Biochemist: How does an antibody grip a site where exposed hydrophobic side chains lie among arginines and lysines? The target is a bacterial FlgD/Vpr Ig-like domain-containing protein, and the binder is an Fv.

Target: MNPNTIIEFALPNRSMVTIDIFDITGRKVKTLVSQTLSAGYKQVSWDGTYENGGNVPSGIYLYRLKAGEFVETRKMMLLK

Starting Fv: VH: EVQLVQSGAEVKKPGSSVKVSCKASGGTFRKYIISWVRQAPGQGLEWMGGYFSMFDIANYAQKFQGRVTITADESTSTAYMELSSLRSEDTAVYYCARNRGEVLGDGNDGPHVFAYWGQGTLVTVSS VL: DIQMTQSPSSLSASVGDRVTITCRASQSISNYLNWYQQKPGKAPKLLIYDASSLQSGVPSRFSGSGSGTDFTLTISSLQPEDFATYYCQQTGSTKPTFGQGTKLEIK

This is the structural model for those sequences.
Amino acid sequence: MNPNTIIEFALPNRSMVTIDIFDITGRKVKTLVSQTLSAGYKQVSWDGTYENGGNVPSGIYLYRLKAGEFVETRKMMLLK
Amino acid sequence: EVQLVQSGAEVKKPGSSVKVSCKASGGTFRKYIISWVRQAPGQGLEWMGGYFSMFDIANYAQKFQGRVTITADESTSTAYMELSSLRSEDTAVYYCARNRGEVLGDGNDGPHVFAYWGQGTLVTVSS
Amino acid sequence: DIQMTQSPSSLSASVGDRVTITCRASQSISNYLNWYQQKPGKAPKLLIYDASSLQSGVPSRFSGSGSGTDFTLTISSLQPEDFATYYCQQTGSTKPTFGQGTKLEIK
Repeated sequence: MNPNTIIEFALPNRSMVTIDIFDITGRKVKTLVSQTLSAGYKQVSWDGTYENGGNVPSGIYLYRLKAGEFVETRKMMLLK
Repeated sequence: EVQLVQSGAEVKKPGSSVKVSCKASGGTFRKYIISWVRQAPGQGLEWMGGYFSMFDIANYAQKFQGRVTITADESTSTAYMELSSLRSEDTAVYYCARNRGEVLGDGNDGPHVFAYWGQGTLVTVSS
Repeated sequence: DIQMTQSPSSLSASVGDRVTITCRASQSISNYLNWYQQKPGKAPKLLIYDASSLQSGVPSRFSGSGSGTDFTLTISSLQPEDFATYYCQQTGSTKPTFGQGTKLEIK
């Protein structure tokens, strides 16, 4: 099993990107990305840690990707 | 504006099942968690579980795991709670409740801050 | 599961009194604690969320404080409509739990 989770996306234009990780109840675990990124294919990994660096439990997590007006939310599995 | 309207009272025999409905209005149904909380006569509040329809995620209290099933129908904005293998101690008022803001919305709302409640459904289990 | 213990279980007070109800968690829950008021035959009503944030439409005589394991609900000047049962609720885990309740009665 993969201890990291990979999030892949493509930006058509230079955009301010935010990626937030949430538990199954919607509580924020970490802001994984908060910066302006160039156009192109992007890949970001989450190592299964809280904002403060402590390890989260194995299980289902949610992420929300915002890029300009674009918003995408998805379910992901973290196995440790 | 936000309303949670529950199905009517029920009388059930031990060993049977009950299914209570909760129709929600206000906001986009799939963006919220609908939880179920029960209260036996003269007793406190007890969280049973909740359902996040956006991701088809059910989360149950350990006490009810295996006996409770919480589902929803997004097209009718209706949540359902089914409790099986009923016993007399399951006699209670069953409430549905909704969290304050969108689960993945911006802000610091707690995920189970129950700002909105249904009127309650009395389920009586007797022989 | 995180256990929540309220104190006292019941309380008699007069209109105008300052009332304090406490809630203790079995482990740290940061500030993830809510308070509800319930009158007989009615659904609970949210008063305070995240330890100290006042819900819209709730009178300012209600306030909450605390973090970690020890939390307090205060009613600064009790009104006739405040006689009810009060519940705390933790949301520090993915499975919320309630305290057993505190019944506030007229003296």

Structural biologist: It has to suit both chemistries. The target's strands present Phe22 and Leu62 alongside Arg64, Lys66, Arg74 and Lys75, and a loop runs from Asp23 to Arg27. All structures and binding effects here are computed, so they are plausible estimates rather than measurements. Binder residues are marked VH or VL and numbered sequentially along each chain; unmarked residues are the target's. Each trial is compared with the parent, the best design so far.

Biochemist: What happens with the replacement VH p.Asp106Ala?

Structural biologist: This CDR-H3 aspartate forms salt bridges with Arg64 and Lys66. The variant ranks about level, and the parent stays. Alanine makes no steady contact, so the bridges seem dispensable, perhaps because water competes for these charges.

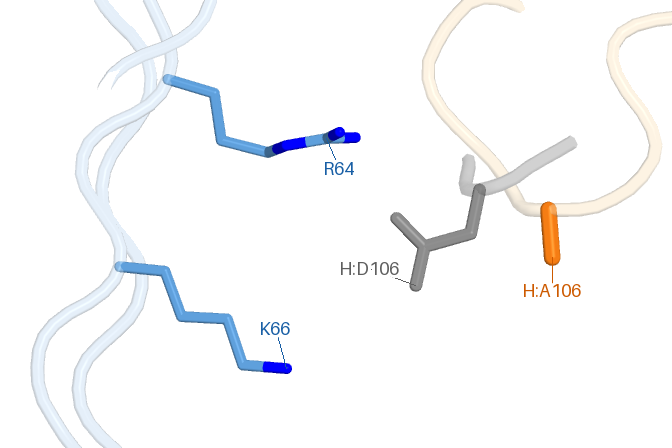
VH p.Asp106Ala beside Arg64 and Lys66, with the old side chain gray, the new one orange and target residues blue. Only one of the repeated predictions is pictured each time, with dashes for its possible hydrogen bonds; the description keeps to bonds found in a majority of the models.

Biochemist: And VH p.Thr28Asn/p.Arg100Leu?

Structural biologist: Neither original residue, in CDR-H1 and CDR-H3 respectively, touches the target steadily. The variant is a better predicted binder and becomes the parent. The new residues make no steady contact either, though VH Leu104 gains Gly26 and VH Phe52 loses Leu62. Removing a positive charge may help against a basic site, but the contacts don't explain the gain, and neither replacement is tested alone.

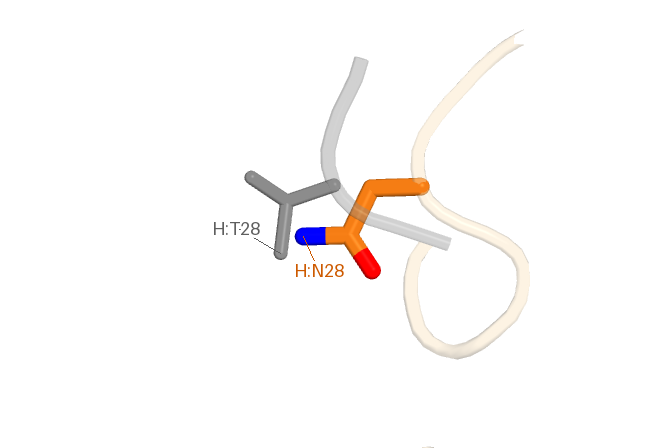
VH p.Thr28Asn, with no target residue near enough to draw.

Biochemist: What about VL p.Thr91Lys/p.Thr94Asp, in CDR-L3?

Structural biologist: VL Thr91 hydrogen-bonds to Arg27 through its backbone, and VL Thr94 rests against Asp23, Ile24 and Thr25. The pair ranks far lower, with no reliable binding geometry. Like charges may repel, lysine near Arg27 and aspartate near Asp23, though either replacement could be responsible.

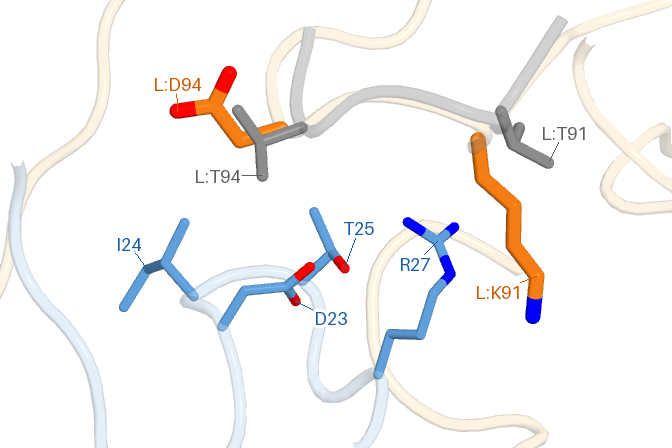
VL p.Thr91Lys/p.Thr94Asp with Asp23, Ile24, Thr25 and Arg27.

Biochemist: How does VH p.Leu104Ala fare?

Structural biologist: This CDR-H3 leucine lies against Phe22, Gly26, Leu62 and Thr73, and its backbone hydrogen-bonds to Arg64. The modelled interface deteriorates sharply. Alanine keeps Phe22 and the Arg64 bond and adds a backbone bond with Gly26, but cannot reach Leu62 or Thr73. Although VH Phe52 picks up Gly26 and Leu62, the leucine's filling of this hydrophobic patch appears hard to replace.

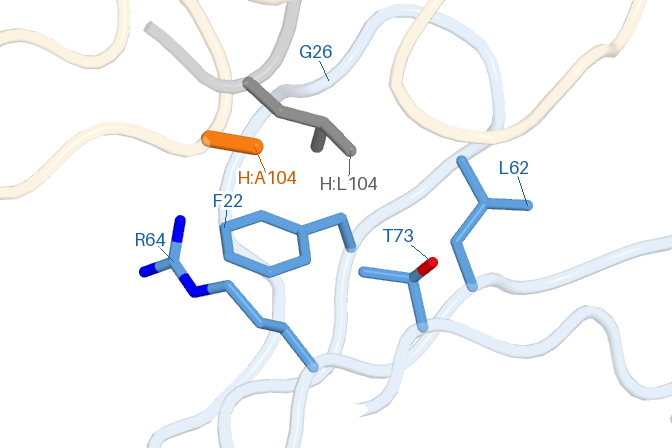
VH p.Leu104Ala with Phe22, Gly26, Leu62, Arg64 and Thr73.

Biochemist: Take VH p.Phe55Ile/VL p.Tyr32Val.

Structural biologist: VH Phe55, in CDR-H2, spans Leu62, Thr73, Arg74 and Lys75, with a backbone hydrogen bond to Lys75. VL Tyr32, in CDR-L1, leans on Arg27. The variant comes out far behind in the prediction. Isoleucine retains only Leu62 and the backbone bond, while valine just grazes Arg27. Lost packing at either place could account for it.

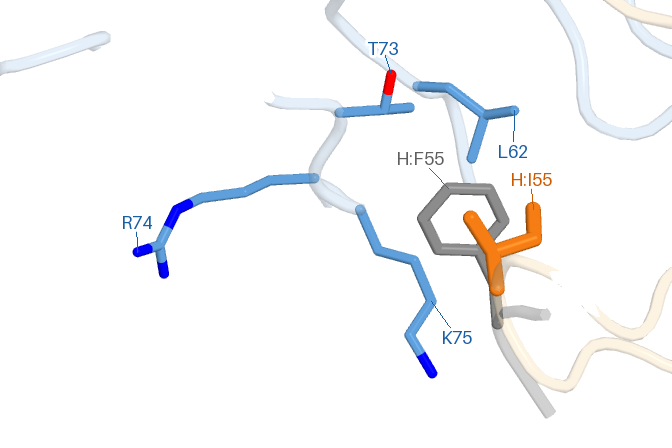
VH p.Phe55Ile with Leu62, Thr73, Arg74 and Lys75.

Biochemist: What does VH p.Ile33Leu/p.Phe52Val do?

Structural biologist: In the parent, VH Ile33 in CDR-H1 brushes Ile24 and Thr25, and VH Phe52 in CDR-H2 brushes Ile24 and Leu62. This variant ranks worse. Neither new residue holds a steady contact; VH Phe55 also loses Arg74 and VL Thr94 loses Ile24, despite gains at Arg27. One or both original residues may help position their neighbors.

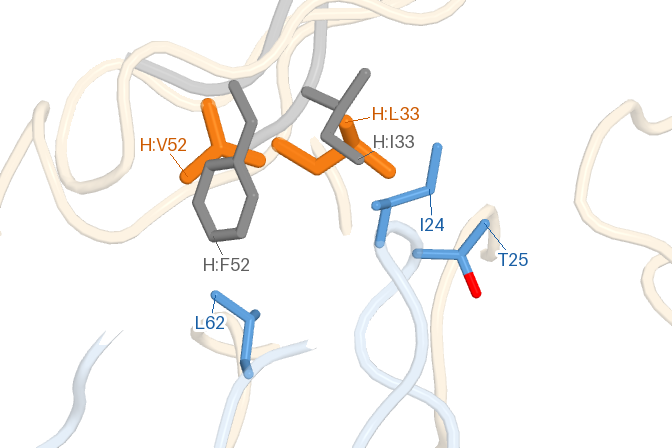
VH p.Ile33Leu/p.Phe52Val with Ile24, Thr25 and Leu62.

Biochemist: And VH p.Val103His/p.Leu104Asp?

Structural biologist: VH Val103 lightly touches Thr25 and Gly26, while VH Leu104 covers the patch around Phe22 and Leu62. The result is a much poorer predicted binder that the model cannot place confidently. Burying a carboxylate there would probably be costly even with Arg64 nearby, and the histidine may contribute too.

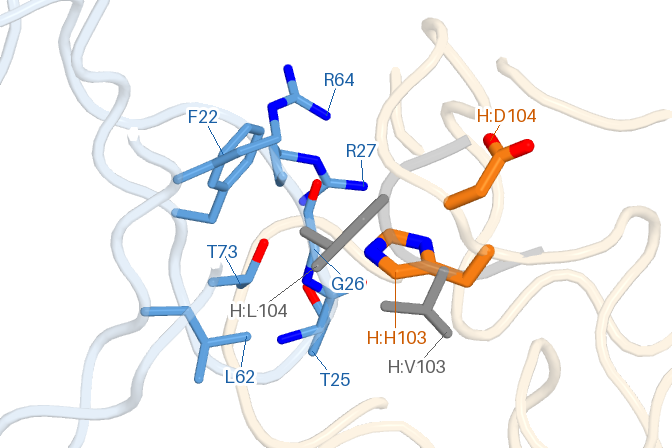
VH p.Val103His/p.Leu104Asp, overlaid on the parent's pose, with Phe22, Thr25, Gly26, Arg27, Leu62, Arg64 and Thr73.

Biochemist: What of VH p.Leu104Phe/VL p.Thr94Gly?

Structural biologist: The leucine sits on that same patch, and the threonine against Asp23, Ile24 and Thr25. The variant ranks far worse, and its placement is uncertain. A rigid ring may not fit where leucine does, or glycine may give up the loop contacts and loosen CDR-L3.

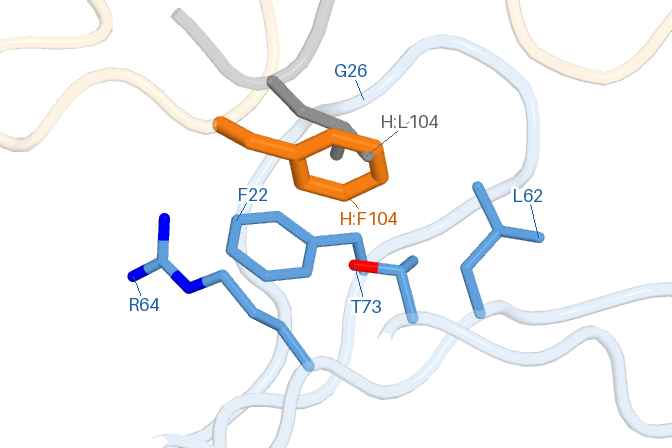
VH p.Leu104Phe with Phe22, Gly26, Leu62, Arg64 and Thr73.

Biochemist: How about VH p.Phe55Arg/p.Leu104Met?

Structural biologist: Both original side chains contact Leu62 and Thr73. The modelled interface deteriorates badly, leaving no dependable arrangement. Arginine would bring positive charge toward Arg74 and Lys75, and methionine is more flexible than leucine, but their effects cannot be separated.

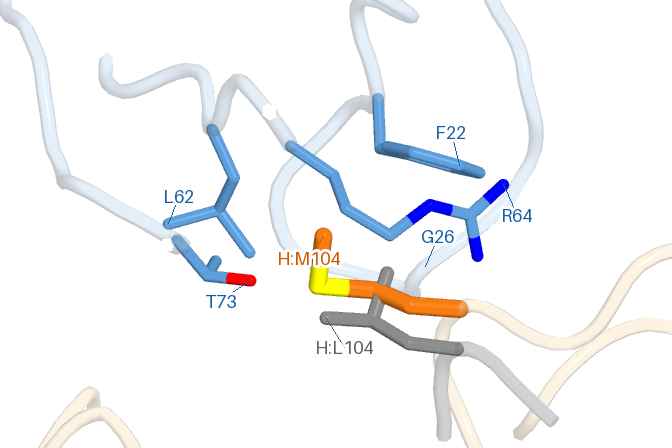
VH p.Leu104Met with Phe22, Gly26, Leu62, Arg64 and Thr73.

Biochemist: And VH p.Phe55Gln/VL p.Tyr32Leu?

Structural biologist: The phenylalanine covers Leu62 and the stretch from Thr73 to Lys75, and the tyrosine meets Arg27. This pair ranks much lower, without a trustworthy pose. Glutamine may be too polar for Leu62, and leucine lacks the aromatic face that can stack against an arginine.

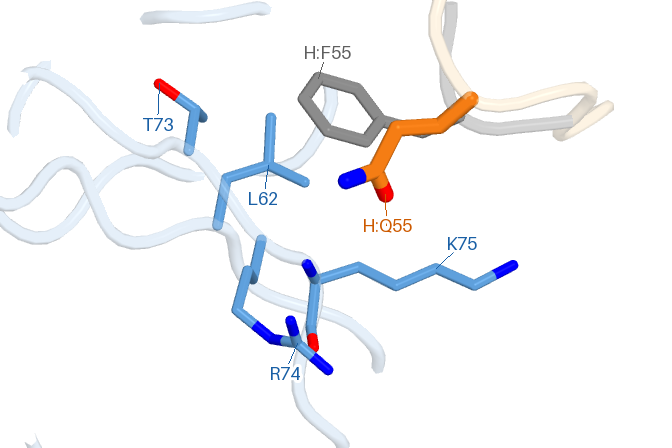
VH p.Phe55Gln, overlaid on the parent's pose, with Leu62, Thr73, Arg74 and Lys75.

Biochemist: What does VH p.Ile33Arg do?

Structural biologist: The isoleucine only skims Ile24 and Thr25. The variant falls far behind in the prediction. Arginine hydrogen-bonds to the Ile24 backbone and several contacts appear elsewhere, though VH Leu104 loses Gly26. The contacts alone don't explain the drop; confining a bulky cation against a basic site may cost more than the bond returns.

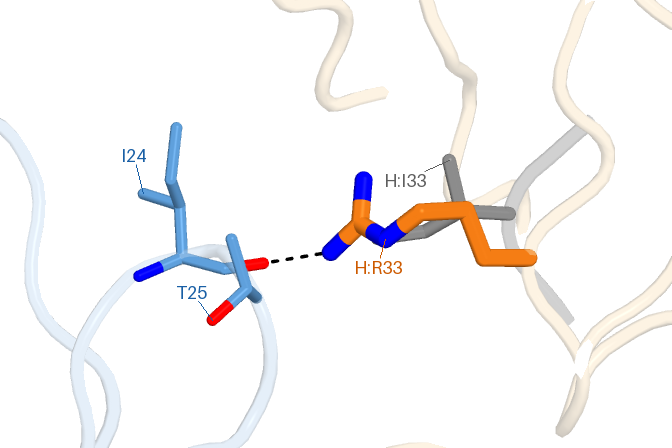
VH p.Ile33Arg with Ile24 and Thr25.

Biochemist: And VH p.Met54Glu?

Structural biologist: This CDR-H2 methionine has no steady target contact. The variant ranks higher and becomes the parent. Glutamate has none either, so direct contacts offer no explanation. Longer-range attraction is plausible, since the neighboring VH Phe55 lies against Arg74 and Lys75.

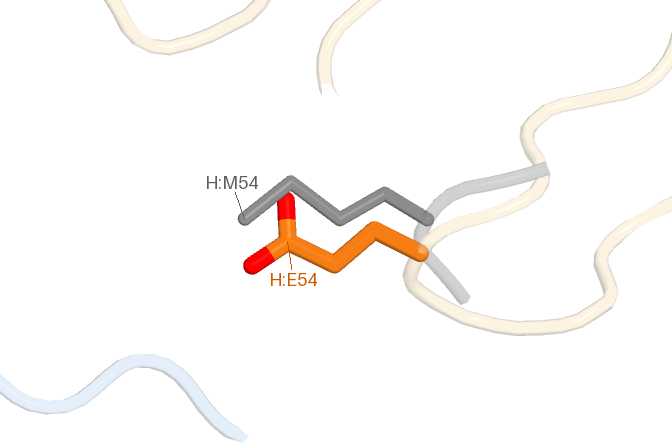
VH p.Met54Glu, with no target residue within drawing range.

Biochemist: What comes of VH p.Phe55Leu/p.Val103Ala?

Structural biologist: The phenylalanine still spans Leu62 and Thr73 through Lys75, and the valine grazes Thr25 and Gly26. The variant is a far poorer predicted binder. Yet leucine keeps Leu62, Thr73, Arg74 and the backbone bond to Lys75, alanine still grazes the loop, and VH Phe52 and VH Ile57 gain Leu62. Such modest changes leave the size of the loss unexplained.

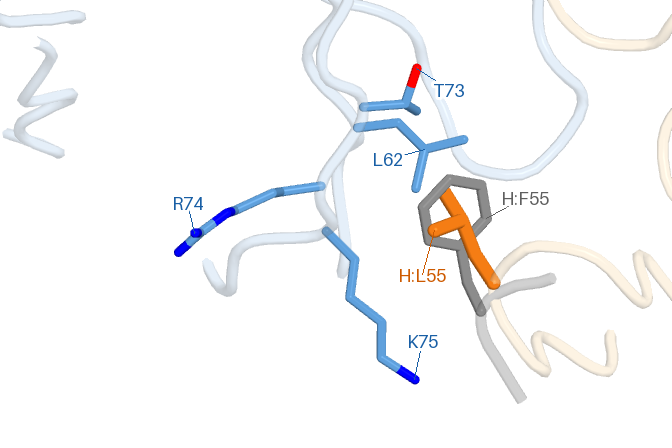
VH p.Phe55Leu with Leu62, Thr73, Arg74 and Lys75.

Biochemist: And VH p.Phe55Leu/p.Asp56Phe?

Structural biologist: Beside the same VH Phe55 contacts, VH Asp56 makes a glancing one with Lys75. The variant ranks far worse, and the model settles on no convincing complex. Losing an acid near Lys75 could hurt, though the leucine's share is unknown.

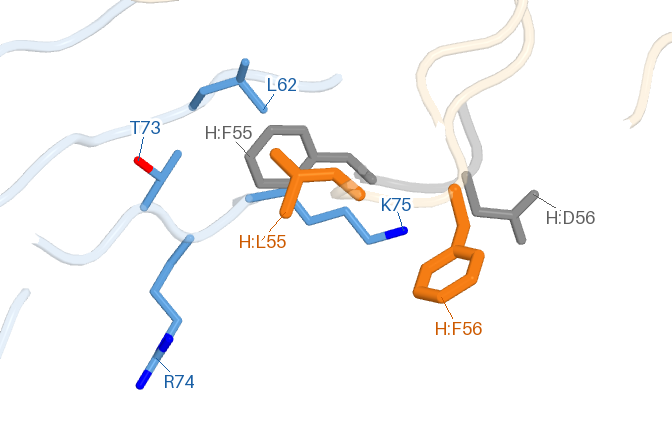
VH p.Phe55Leu/p.Asp56Phe with Leu62, Thr73, Arg74 and Lys75.

Biochemist: What about VH p.Phe55Leu/VL p.Pro96Phe?

Structural biologist: VH Phe55 has those same partners, while VL Pro96, in CDR-L3, has no steady contact. The modelled interface improves, and this becomes the parent. The new phenylalanine meets Thr25, which VH Pro111 releases. Leucine holds Leu62, Arg74 and the Lys75 backbone bond, VH Phe52 and VH Ile57 close on Leu62, and VH Glu54 hydrogen-bonds to Thr73. The ring may fill spare space, though neither replacement is isolated. Leucine is evidently acceptable here, which casts suspicion on its partners in the two preceding trials.

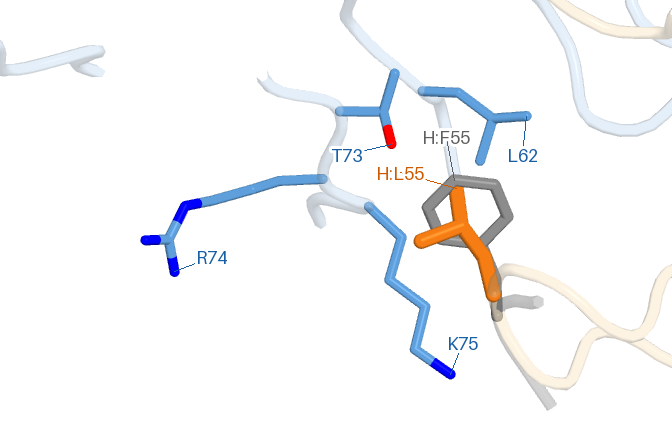
VH p.Phe55Leu with Leu62, Thr73, Arg74 and Lys75.

Biochemist: How does VH p.Asn59Arg fare?

Structural biologist: This CDR-H2 asparagine rests against Ile24. The variant ranks far lower and has no credible placement. A long, charged side chain probably fits poorly against that hydrophobic residue.

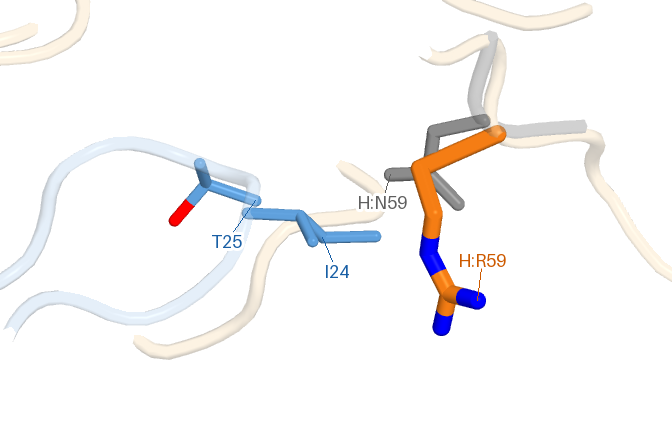
VH p.Asn59Arg, overlaid on the parent's pose, with Ile24 and Thr25.

Biochemist: Which design is best overall?

Structural biologist: The one carrying VH p.Thr28Asn/p.Met54Glu/p.Phe55Leu/p.Arg100Leu and VL p.Pro96Phe. It is a far better predicted binder than the start, with a confidently modelled interface.

Its sequence: VH: EVQLVQSGAEVKKPGSSVKVSCKASGGNFRKYIISWVRQAPGQGLEWMGGYFSELDIANYAQKFQGRVTITADESTSTAYMELSSLRSEDTAVYYCARNLGEVLGDGNDGPHVFAYWGQGTLVTVSS VL: DIQMTQSPSSLSASVGDRVTITCRASQSISNYLNWYQQKPGKAPKLLIYDASSLQSGVPSRFSGSGSGTDFTLTISSLQPEDFATYYCQQTGSTKFTFGQGTKLEIK

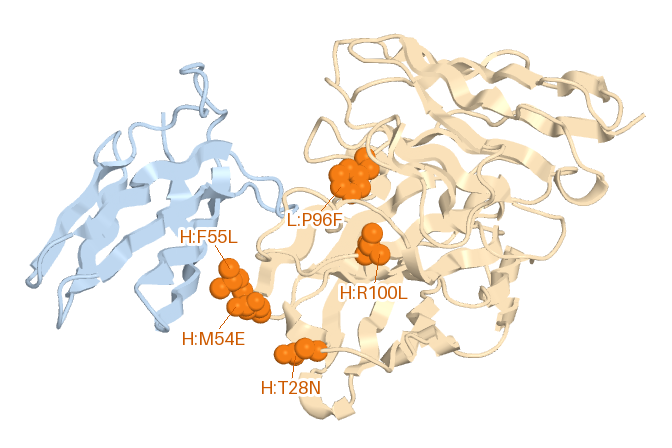
The whole final complex, with the target pale blue, the binder pale orange and side chains that differ from the start as orange spheres.

Biochemist: So what does this target want from a binder?

Structural biologist: The predictions favor hydrophobic cover around Leu62. The clearest case is leucine at VH 104, which also reaches Phe22 and Thr73. VH 55 takes phenylalanine or, in the right company, leucine, supported by VH Phe52 and VH Ile57. Backbone hydrogen bonds to Arg64 and Lys75 accompany this packing.

The target's loop is held by uncharged residues: VH Ile33 and VL Phe96 at Thr25, VH Asn59 at Ile24, VL Thr94 along Asp23 to Thr25, and VL Tyr32, VL Thr91 and VH His112 at Arg27. Much of that evidence comes from paired replacements or contacts alone.

Glutamate is favored at VH 54, on the rim, although the salt bridges of VH Asp106 seem optional. The predictions argue against trimming VH 104 to alanine, against arginine at VH 33 or VH 59 and, less certainly, against putting charges on the hydrophobic patch or at VL 91 and VL 94.